Student: An arginine on a strand of this target, a bacterial PepSY domain-containing protein, meets both chains of an antibody Fv.

The target is: MRTRAEVEELIQRLFQEIGYDAAELVQIKPKDGTWENALSYEITQKDGKRAKIYRRDLDDANEQGMKDALRGFK

The starting antibody is: VH: EVQLVESGAEVKKPGSSVKVSCKASGGTSGRYNTTWVRQAPGQGLEWVGGFIALLDKINYAQKFQGRVTITADESTSTAYMELTSLTSEDTAVYYCARGDEDDYGRYDPWGQGTLVTVSS VL: DIQLTQSPSSLSASVGDRVTITCQASQDINDFLNWYQQKPGKAPNLLIYDARKLQTGVPSRFRGSGSGTDFTFTISSLQPEDIATYYCQQSQDTVLTFGQGTRLEIK

The predicted pose of the binder on its target:
């Protein structure tokens, strides 16, 4: 189970690792639950494009899958 | 409960402009998104443009870029869509719709629609 | 722009029938897909948001499913008041697009 700060830090780190400036993240919003048990997280960047990071990838530590999702909205 | 009331029907000549208003009444304080969608007779829904509060950004469909302007007057809770250089292909009902700031792309409620007829 | 293709373009069904409409996106839009109902002479009315969530006040006979590129809208038991045109709409980014619509009639 991850706290809000842990989820935000992870997503920001992954976003930077694929070459994006973390300041371009406008919003991270939990979907279908609280921050700790959400089924997914909705990520919005400055240009308004949105992506999803799924809880299964967080639970499985599938960092490449999460990076692929973040790269997909560029 | 929020209600959106649009300005009345208009008849315009080719080459002129139209400005449709969308006044919100009721509802809660806070920021919100506004979008404009048109529907030509017998046709489907076509997005014109909108305001995304989370991003403080106005965006237009590419088809309308350069001849549409979306503005708002917070003191009267009214949004506006102005379309210039009208042709007969712009004859349509123009709808406004509103969404919560953090949920852009989901729109409820909608205005009643404004018929704009462009004819010689 | 993201293209949305609805199938079928029109259909007729009897009261009590199960009705299914599909919407296909030209690219992965996750679950950023909504369904609207538009009755003749009226503004569109939001039924389903985020692919599957029912808007407040919408009857439970309406359902949405799918993710990615393939989405389905279902009416479990068609009622006379469901005569309308149905539209899918995507909001993957700030550019919105609508499907071409599906006109539903009672036979």
């Amino acid at each position: 189970m991850r706290t809000r700060a842990e989820v935000e830090e992870l997503i920001q780190r992954l976003f930077q690792e694929i070459g994006y400036d973390a300041a371009e993240l406008v919003q991270i919003k939990p979907k279908d639950g609280t921050w700790e048990n959400a089924l997914s997280y909705e990520i919005t960047q400055k240009d308004g494009k949105r992506a999803k990071i799924y809880r299964r990838d967080l639970d499985d530590a599938n960092e490449q899958g999460m990076k692929d999702a973040l790269r997909g909205f560029k | 409960e929020v209600q959106l009331v649009e300005s009345g029907a208009e008849v315009k000549k080719p080459g002129s402009s139209v400005k449709v208003s969308c006044k919100a009444s009721g509802g809660t304080s806070g920021r919100y998104n506004t979008t404009w969608v048109r529907q030509a007779p017998g046709q489907g829904l076509e997005w014109v443009g909108g305001f995304i509060a989370l991003l403080d950004k106005i965006n237009y469909a590419q088809k309308f870029q350069g001849r549409v302007t979306i503005t708002a007057d917070e003191s009267t809770s009214t949004a506006y869509m102005e379309l210039t250089s009208l042709t007969s292909e712009d004859t349509a009902v123009y709808y406004c719709a509103r969404g919560d700031e953090d949920d852009y792309g989901r729109y409820d409620p909608w205005g009643q629609g404004t018929l704009v007829t462009v004819s010689s | 722009d993201i293209q949305l293709t609805q199938s079928p373009s029109s259909l007729s069904a009897s009261v009590g029938d199960r009705v299914t409409i599909t919407c296909q996106a030209s690219q992965d839009i996750n679950d950023f897909l909504n369904w609207y109902q538009q009755k003749p002479g009226k503004a569109p009315n939001l039924l389903i948001y985020d692919a599957r969530k029912l808007q407040t006040g919408v009857p439970s006979r309406f359902r949405g499913s799918g993710s990615g590129t393939d989405f389905t809208f279902t009416i479990s038991s068609l009622q006379p008041e469901d005569i309308a045109t149905y539209y899918c709409q995507q909001s993957q980014d700030t550019v919105l697009t609508f499907g071409q619509g599906t006109r539903l009639e009672i036979k």

How do they fit together?

Tutor: Every structure and outcome here comes from a prediction model, with no binding measured. Numbering is sequential along each chain; antibody residues are marked heavy or light, and all others are the target's. That arginine, Arg50, touches heavy Tyr104 and light Phe32 and hydrogen-bonds to light Ser91 and Gln92. We compare each mutant with the parent sequence, the best design so far.

Student: Is heavy L55R likely to reinforce the interaction?

Tutor: No, it likely undermines it badly. Heavy Leu55 rests against Val26 and Lys46, whereas the mutant has no reliable pose. A compact, nonpolar side chain probably suits this spot, and arginine would bring positive charge near the lysine.

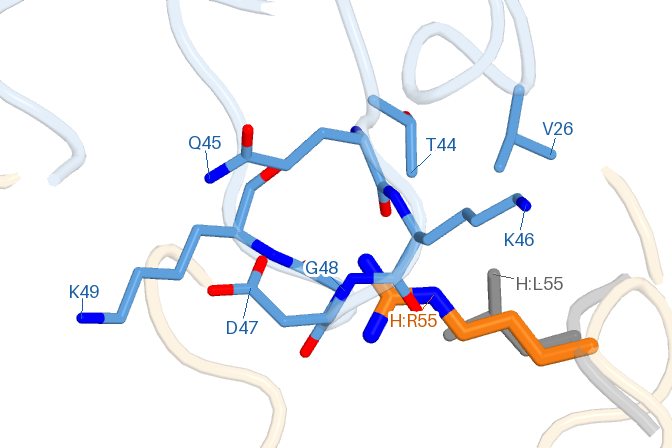
Heavy L55R overlaid on the parent pose near Val26 and Lys46, with the old side chain gray, the new one orange and target residues blue. In every panel, a dashed line is a polar contact in that particular model; the text goes by what most predictions agree on, which may be fewer bonds.

Student: Where does heavy L54H/L55Y stand relative to the parent sequence?

Tutor: Far behind in predicted binding. The CDR-H2 leucines together cover Val26, Gln27, Thr44 and Lys46, and without them the model cannot place the antibody with confidence. These more polar rings may fit poorly, though either swap could be responsible.

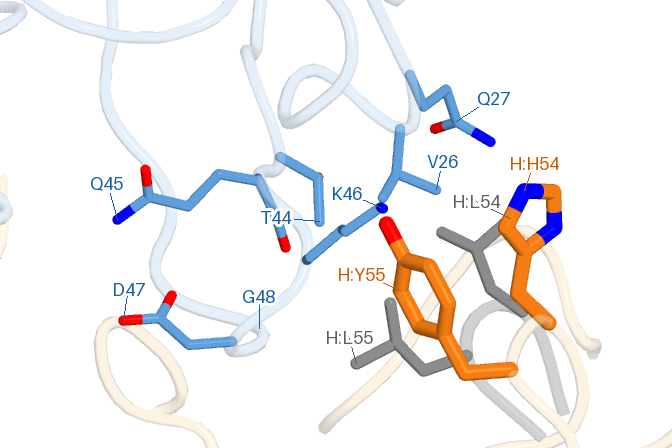
Heavy L54H/L55Y overlaid on the parent pose near Val26, Gln27, Thr44 and Lys46.

Student: Is heavy L55Q with light D50L worse at binding?

Tutor: Yes, it is predicted to be much worse. The pose is again uncertain. One swap puts an amide where leucine meets Val26; the other removes the charge light Asp50 needs for its salt bridge to Lys31.

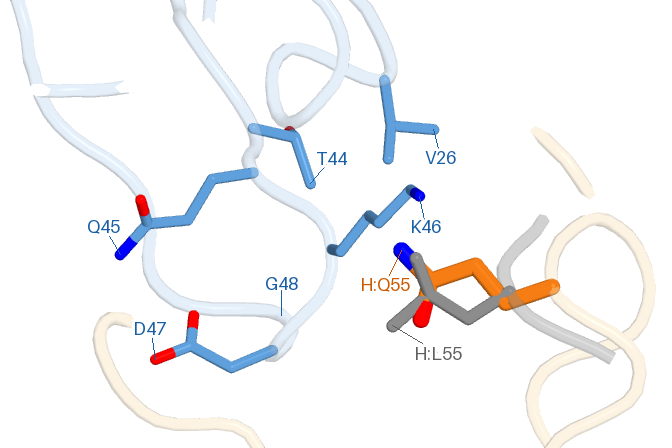
Heavy L55Q overlaid on the parent pose near Val26 and Lys46.

Student: Should light N30Q/Q92R be considered a downgrade?

Tutor: No, it is a large predicted upgrade and becomes the parent sequence. Light Asn30 only grazes the target, while the longer glutamine lies against Ala51 and Lys52 and hydrogen-bonds to the Lys52 backbone. Light Arg92 keeps the backbone bonds with Arg50 and adds one to the backbone of Ala69, in a helix. Light Asp50 switches its salt bridge from Lys31 to Lys52. Extra reach plausibly helps, but the swaps share the credit.

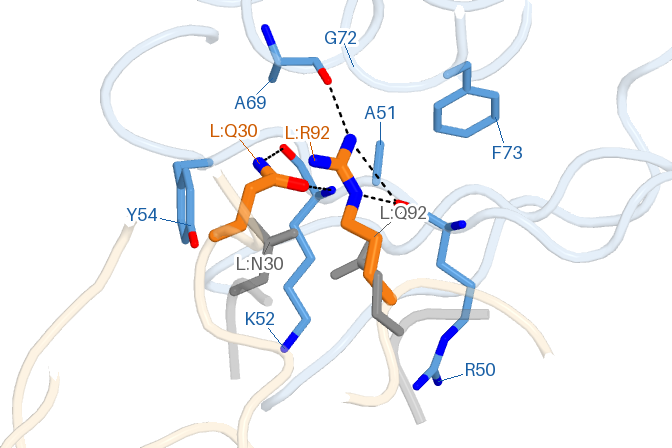
Light N30Q/Q92R beside Arg50, Ala51, Lys52 and Ala69.

Student: Would heavy G105W with light Q30E strengthen the interaction?

Tutor: No, it likely weakens it greatly. Tryptophan presses against Arg50, which glycine only brushes. Glutamate keeps the Lys52 backbone bond but loses the packing against Ala51 and Lys52, and light Arg92 lets go of Ala69. Added bulk in CDR-H3 may disturb the fit, as may the new charge.

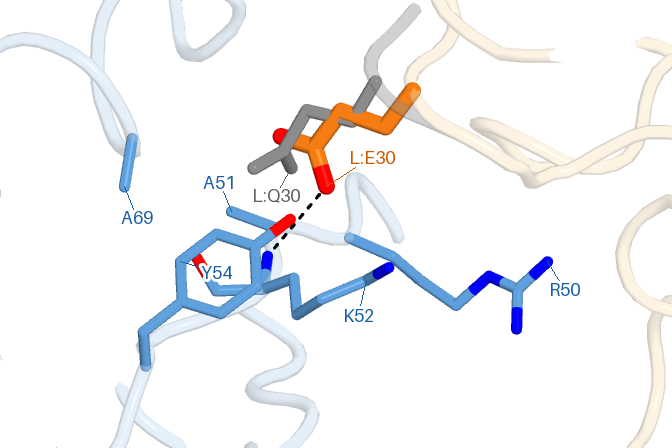
Light Q30E beside Ala51 and Lys52.

Student: Where does light T94N/L96E stand?

Tutor: Ahead in the predictions, so both swaps carry forward. Light Thr94 simply touches Gly48; asparagine also meets Lys49, and its amide hydrogen-bonds to the Asp47 backbone. Heavy Lys57 now contacts Asp47 too. Light position 96 has no lasting target contact before or after. A closer hold on the Asp47 loop may explain the gain, though an indirect effect of the glutamate remains possible.

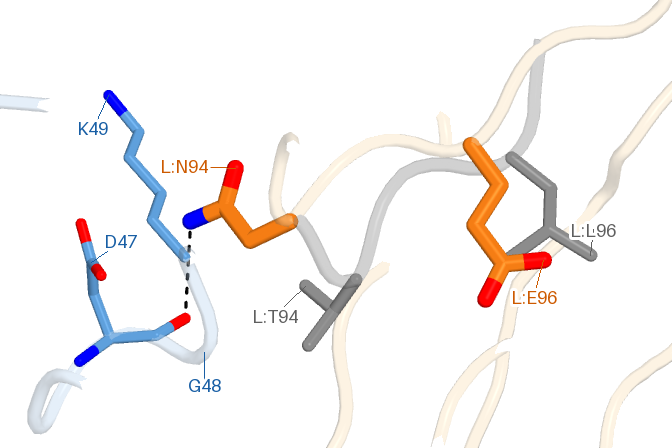
Light T94N/L96E with Asp47, Gly48 and Lys49.

Student: Does heavy L54F bind worse than the parent sequence?

Tutor: No, it is predicted to bind better, and becomes the new parent sequence. Phenylalanine keeps Gln27 and Thr44 but gives up Val26. The bond to the Asp47 backbone passes from light Asn94 to heavy Asn59, and heavy Tyr104 loses its backbone bond to Arg50. A flat, nonpolar ring may cover this strand surface better, but the contacts offer no clear explanation.

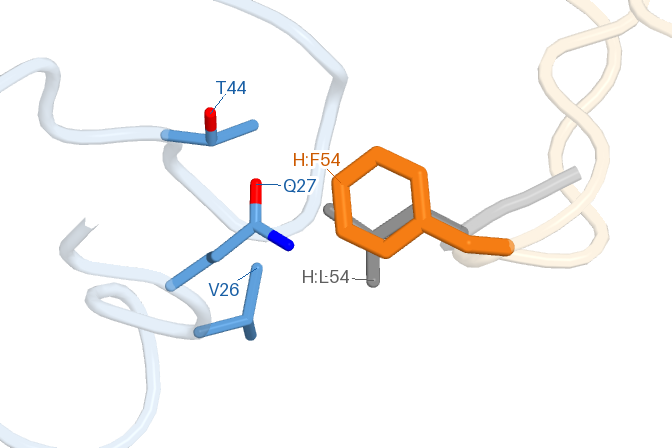
Heavy L54F beside Val26, Gln27 and Thr44.

Student: Is heavy L55Q/K57R a downgrade?

Tutor: Yes, a large one in the model. Both new residues keep the old contacts, with Val26 and Asp47 respectively, and add hydrogen bonds to the backbone of Lys46 and Asp47. However, heavy Asp103 loses a salt bridge with Arg50, heavy Tyr104 leaves Thr44, and heavy Asn59 releases Asp47. The new bonds apparently fail to compensate.

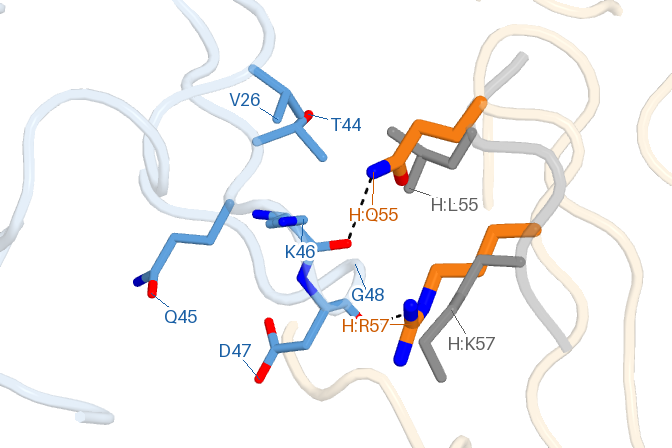
Heavy L55Q/K57R near Val26, Lys46 and Asp47.

Student: Is light F32M likely to reinforce binding?

Tutor: No, it likely undermines it severely. Light Phe32 in CDR-L1 spans Glu42, Arg50, Ala51 and Lys52. Methionine misses Glu42, and heavy Tyr104 slips off Thr44 and Gly48. A rigid, nonpolar ring probably supports these long charged side chains better than a flexible thioether does.

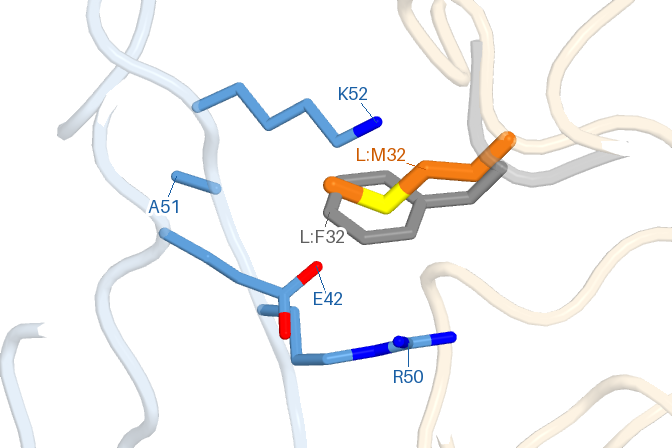
Light F32M with Glu42, Arg50, Ala51 and Lys52.

Student: How does heavy Y104P with light K53I compare with the parent sequence?

Tutor: It falls behind in predicted binding. Heavy Tyr104 lies across Thr44, Gly48 and Arg50, hydrogen-bonding to Arg50 and the Gly48 backbone; the smaller proline engages only Arg50. Isoleucine cannot keep the salt bridge from light Lys53 to Asp32, and the one from heavy Asp103 to Arg50 also goes. Any of these losses could contribute.

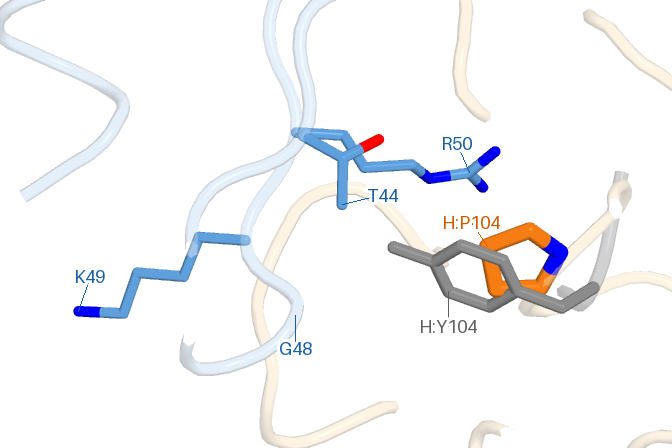
Heavy Y104P near Thr44, Gly48 and Arg50.

Student: Is heavy Y104T/G105L a worse binder?

Tutor: Yes, far worse by prediction. Threonine trades all the tyrosine's contacts for a hydrogen bond to Glu42. Leucine leans on Arg50 where glycine hardly reaches, but the heavy Asp103 salt bridge breaks. As with tryptophan, added contact at heavy position 105 may come at the cost of crowding.

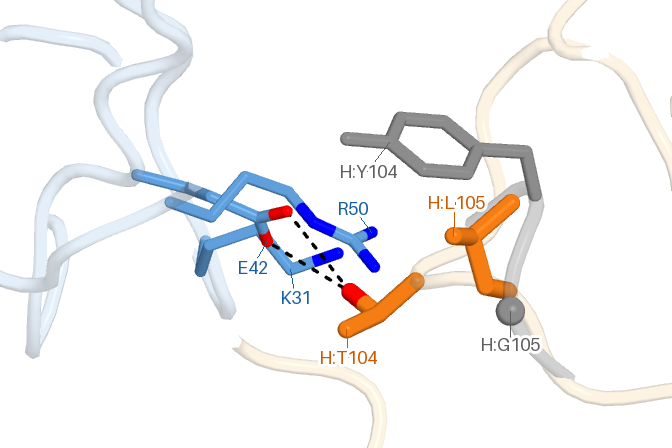
Heavy Y104T/G105L near Lys31, Glu42 and Arg50, with the parent overlaid on the mutant's pose.

Student: Would you call heavy F54D with light R92Y a downgrade?

Tutor: Yes, a steep predicted one. Aspartate only skims Gln27 and Lys29, giving up the ring's packing against Gln27 and Thr44. Tyrosine keeps the backbone pairing with Arg50 and a contact with Gly72, but loses the bond to Ala69. Heavy Asp103 also shifts from Arg50 to Lys31. Both ends of the interface change, so neither swap can be singled out.

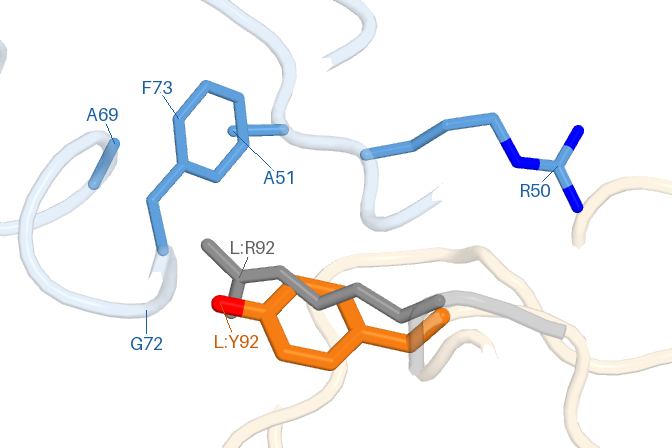
Light R92Y with Arg50, Ala69 and Gly72.

Student: Might light D50Y/R92L strengthen the interaction?

Tutor: No, it likely weakens it sharply. The antibody adopts a different pose, with the tyrosine against Leu39 and the leucine just brushing Arg56. Gone are the light Asp50 salt bridge to Lys52 and the light Arg92 bonds to Arg50 and Ala69, which may help fix the orientation.

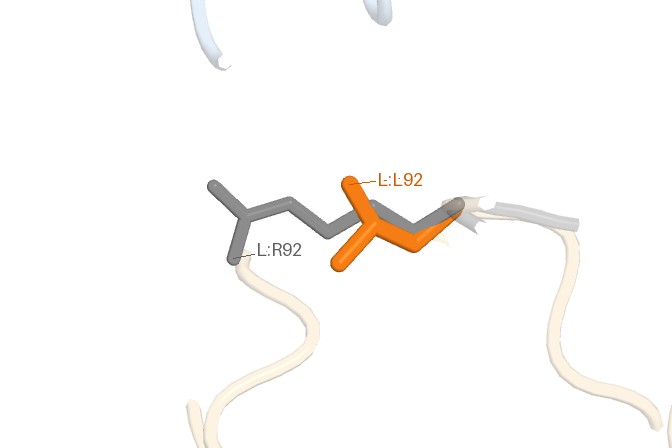
Light R92L, with the parent overlaid on the mutant's pose and no target residue close enough to draw.

Student: Where does heavy Y104F with light K53T stand?

Tutor: Behind the parent sequence, the model predicts. Phenylalanine preserves the packing against Thr44, Gly48 and Arg50 but, lacking the hydroxyl, loses the hydrogen bonds. Threonine drops the Asp32 salt bridge, and heavy Asp103 sits near the like-charged Glu42. The hydroxyl, the lysine's charge or both probably matter.

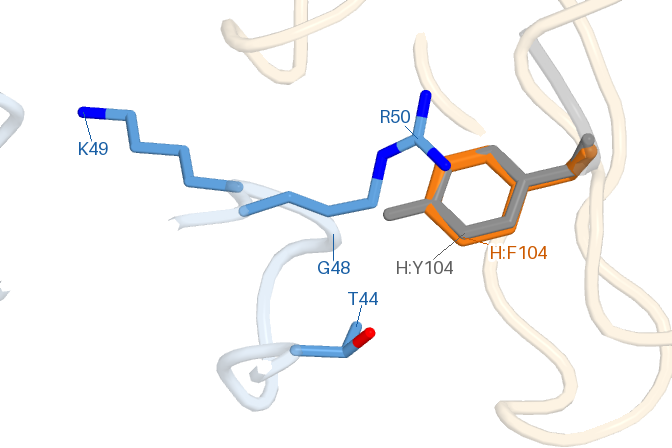
Heavy Y104F beside Thr44, Gly48 and Arg50.

Student: Is light D93L worse at binding?

Tutor: Yes, it is expected to be much worse. Leucine lies against Lys49, which aspartate only grazes, and heavy Tyr104 regains its backbone bond to Arg50, so the contacts do not explain the drop. Perhaps a negative charge suits this basic stretch even at a distance.

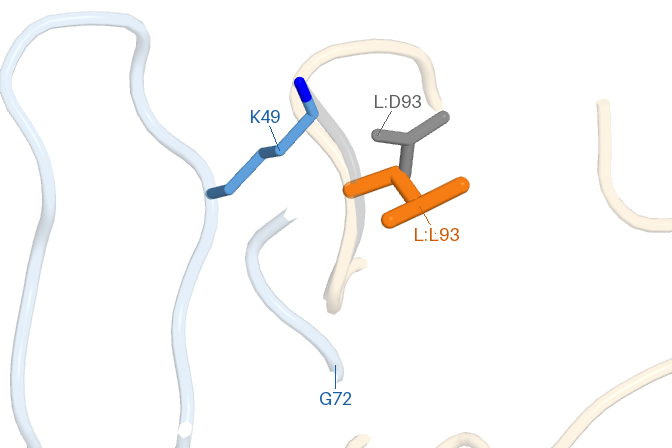
Light D93L near Lys49 and Gly72.

Student: Should light F32Y/D93Q count as a downgrade?

Tutor: Yes, a predicted downgrade, with a changed pose. Tyrosine leaves the phenylalanine's site around Arg50 and hydrogen-bonds to Arg55, Asp59 and the Arg56 backbone. Glutamine loses the aspartate's faint touch on Lys49 and finds no stable partner. Either the added hydroxyl or the lost charge could prompt the move.

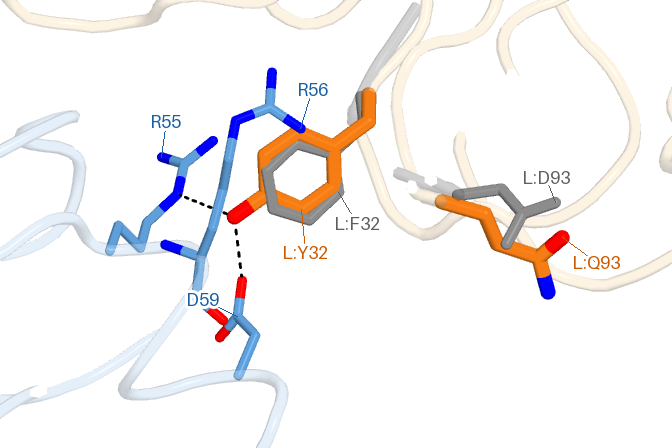
Light F32Y/D93Q near Arg55, Arg56 and Asp59, with the parent overlaid on the mutant's pose.

Student: Is light R92Y alone likely to reinforce the interaction?

Tutor: No, it likely undermines it greatly. The backbone pairing with Arg50 survives, but the arginine's further bonds to the Arg50 and Ala69 backbone give way to one with Gly72. A new salt bridge from light Asp93 to Lys49 does not rescue it. Arginine's long side chain, rich in hydrogen-bond donors, seems better suited to linking strand and helix.

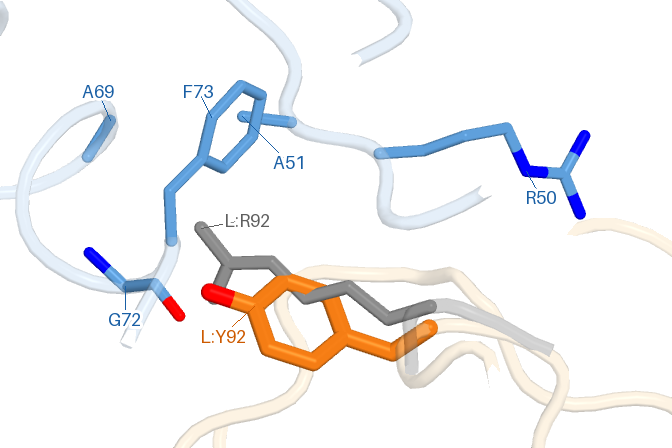
Light R92Y beside Arg50, Ala69 and Gly72.

Student: And where does heavy L55Q stand by itself?

Tutor: Far behind in predicted binding. Glutamine exchanges the Val26 contact for a hydrogen bond to the Lys46 backbone. Heavy Lys57 and Asn59 release Asp47, and heavy Asp103 loses Arg50. This swap alone is thus costly, perhaps because leucine's nonpolar fit steadies the surrounding contacts.

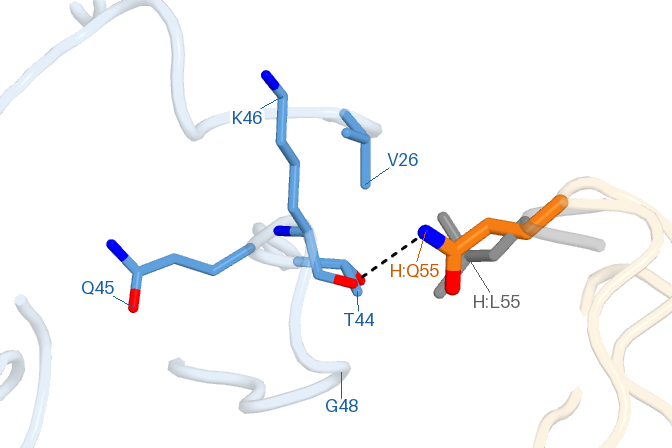
Heavy L55Q near Val26 and Lys46.

Student: Which design is best overall?

Tutor: The one carrying heavy L54F and light N30Q/Q92R/T94N/L96E. It is predicted to bind far better than the start, with a confidently modelled interface.

Its sequence is: VH: EVQLVESGAEVKKPGSSVKVSCKASGGTSGRYNTTWVRQAPGQGLEWVGGFIAFLDKINYAQKFQGRVTITADESTSTAYMELTSLTSEDTAVYYCARGDEDDYGRYDPWGQGTLVTVSS VL: DIQLTQSPSSLSASVGDRVTITCQASQDIQDFLNWYQQKPGKAPNLLIYDARKLQTGVPSRFRGSGSGTDFTFTISSLQPEDIATYYCQQSRDNVETFGQGTRLEIK

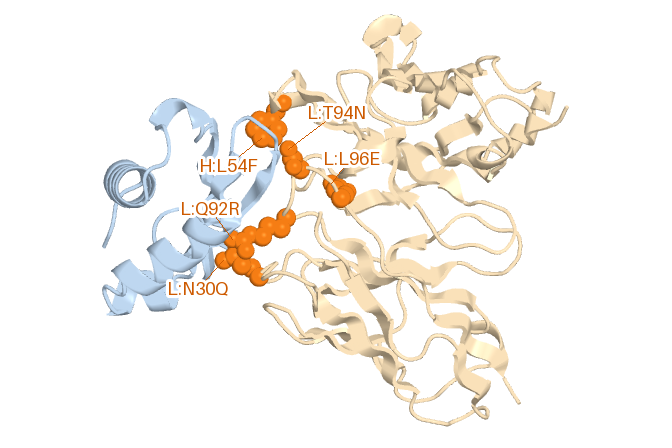
The whole final complex, with the target pale blue, the antibody pale orange and the side chains that differ from the start as orange spheres.

Student: So what does this target want from a binder?

Tutor: The predictions favor surrounding Arg50 with the rings of light Phe32 and heavy Tyr104, the charge of heavy Asp103 and hydrogen bonds from light Ser91 and Arg92, whose side chain also reaches Ala69. They favor nonpolar heavy Phe54 and Leu55 against Val26, Gln27 and Thr44, and an acidic light Asp93 near Lys49. With less certainty, since these were changed only in pairs, they favor amides at light positions 30 and 94, reaching Lys52 and Asp47, and salt bridges from light Asp50 to Lys52 and light Lys53 to Asp32.

They disfavor polar or charged replacements for heavy Leu55, and replacing light Phe32, Arg92 or Asp93. Bulk at heavy Gly105 and loss of heavy Tyr104 also look risky, though neither is isolated. An added contact is often a poor trade when it disturbs the arrangement around Arg50.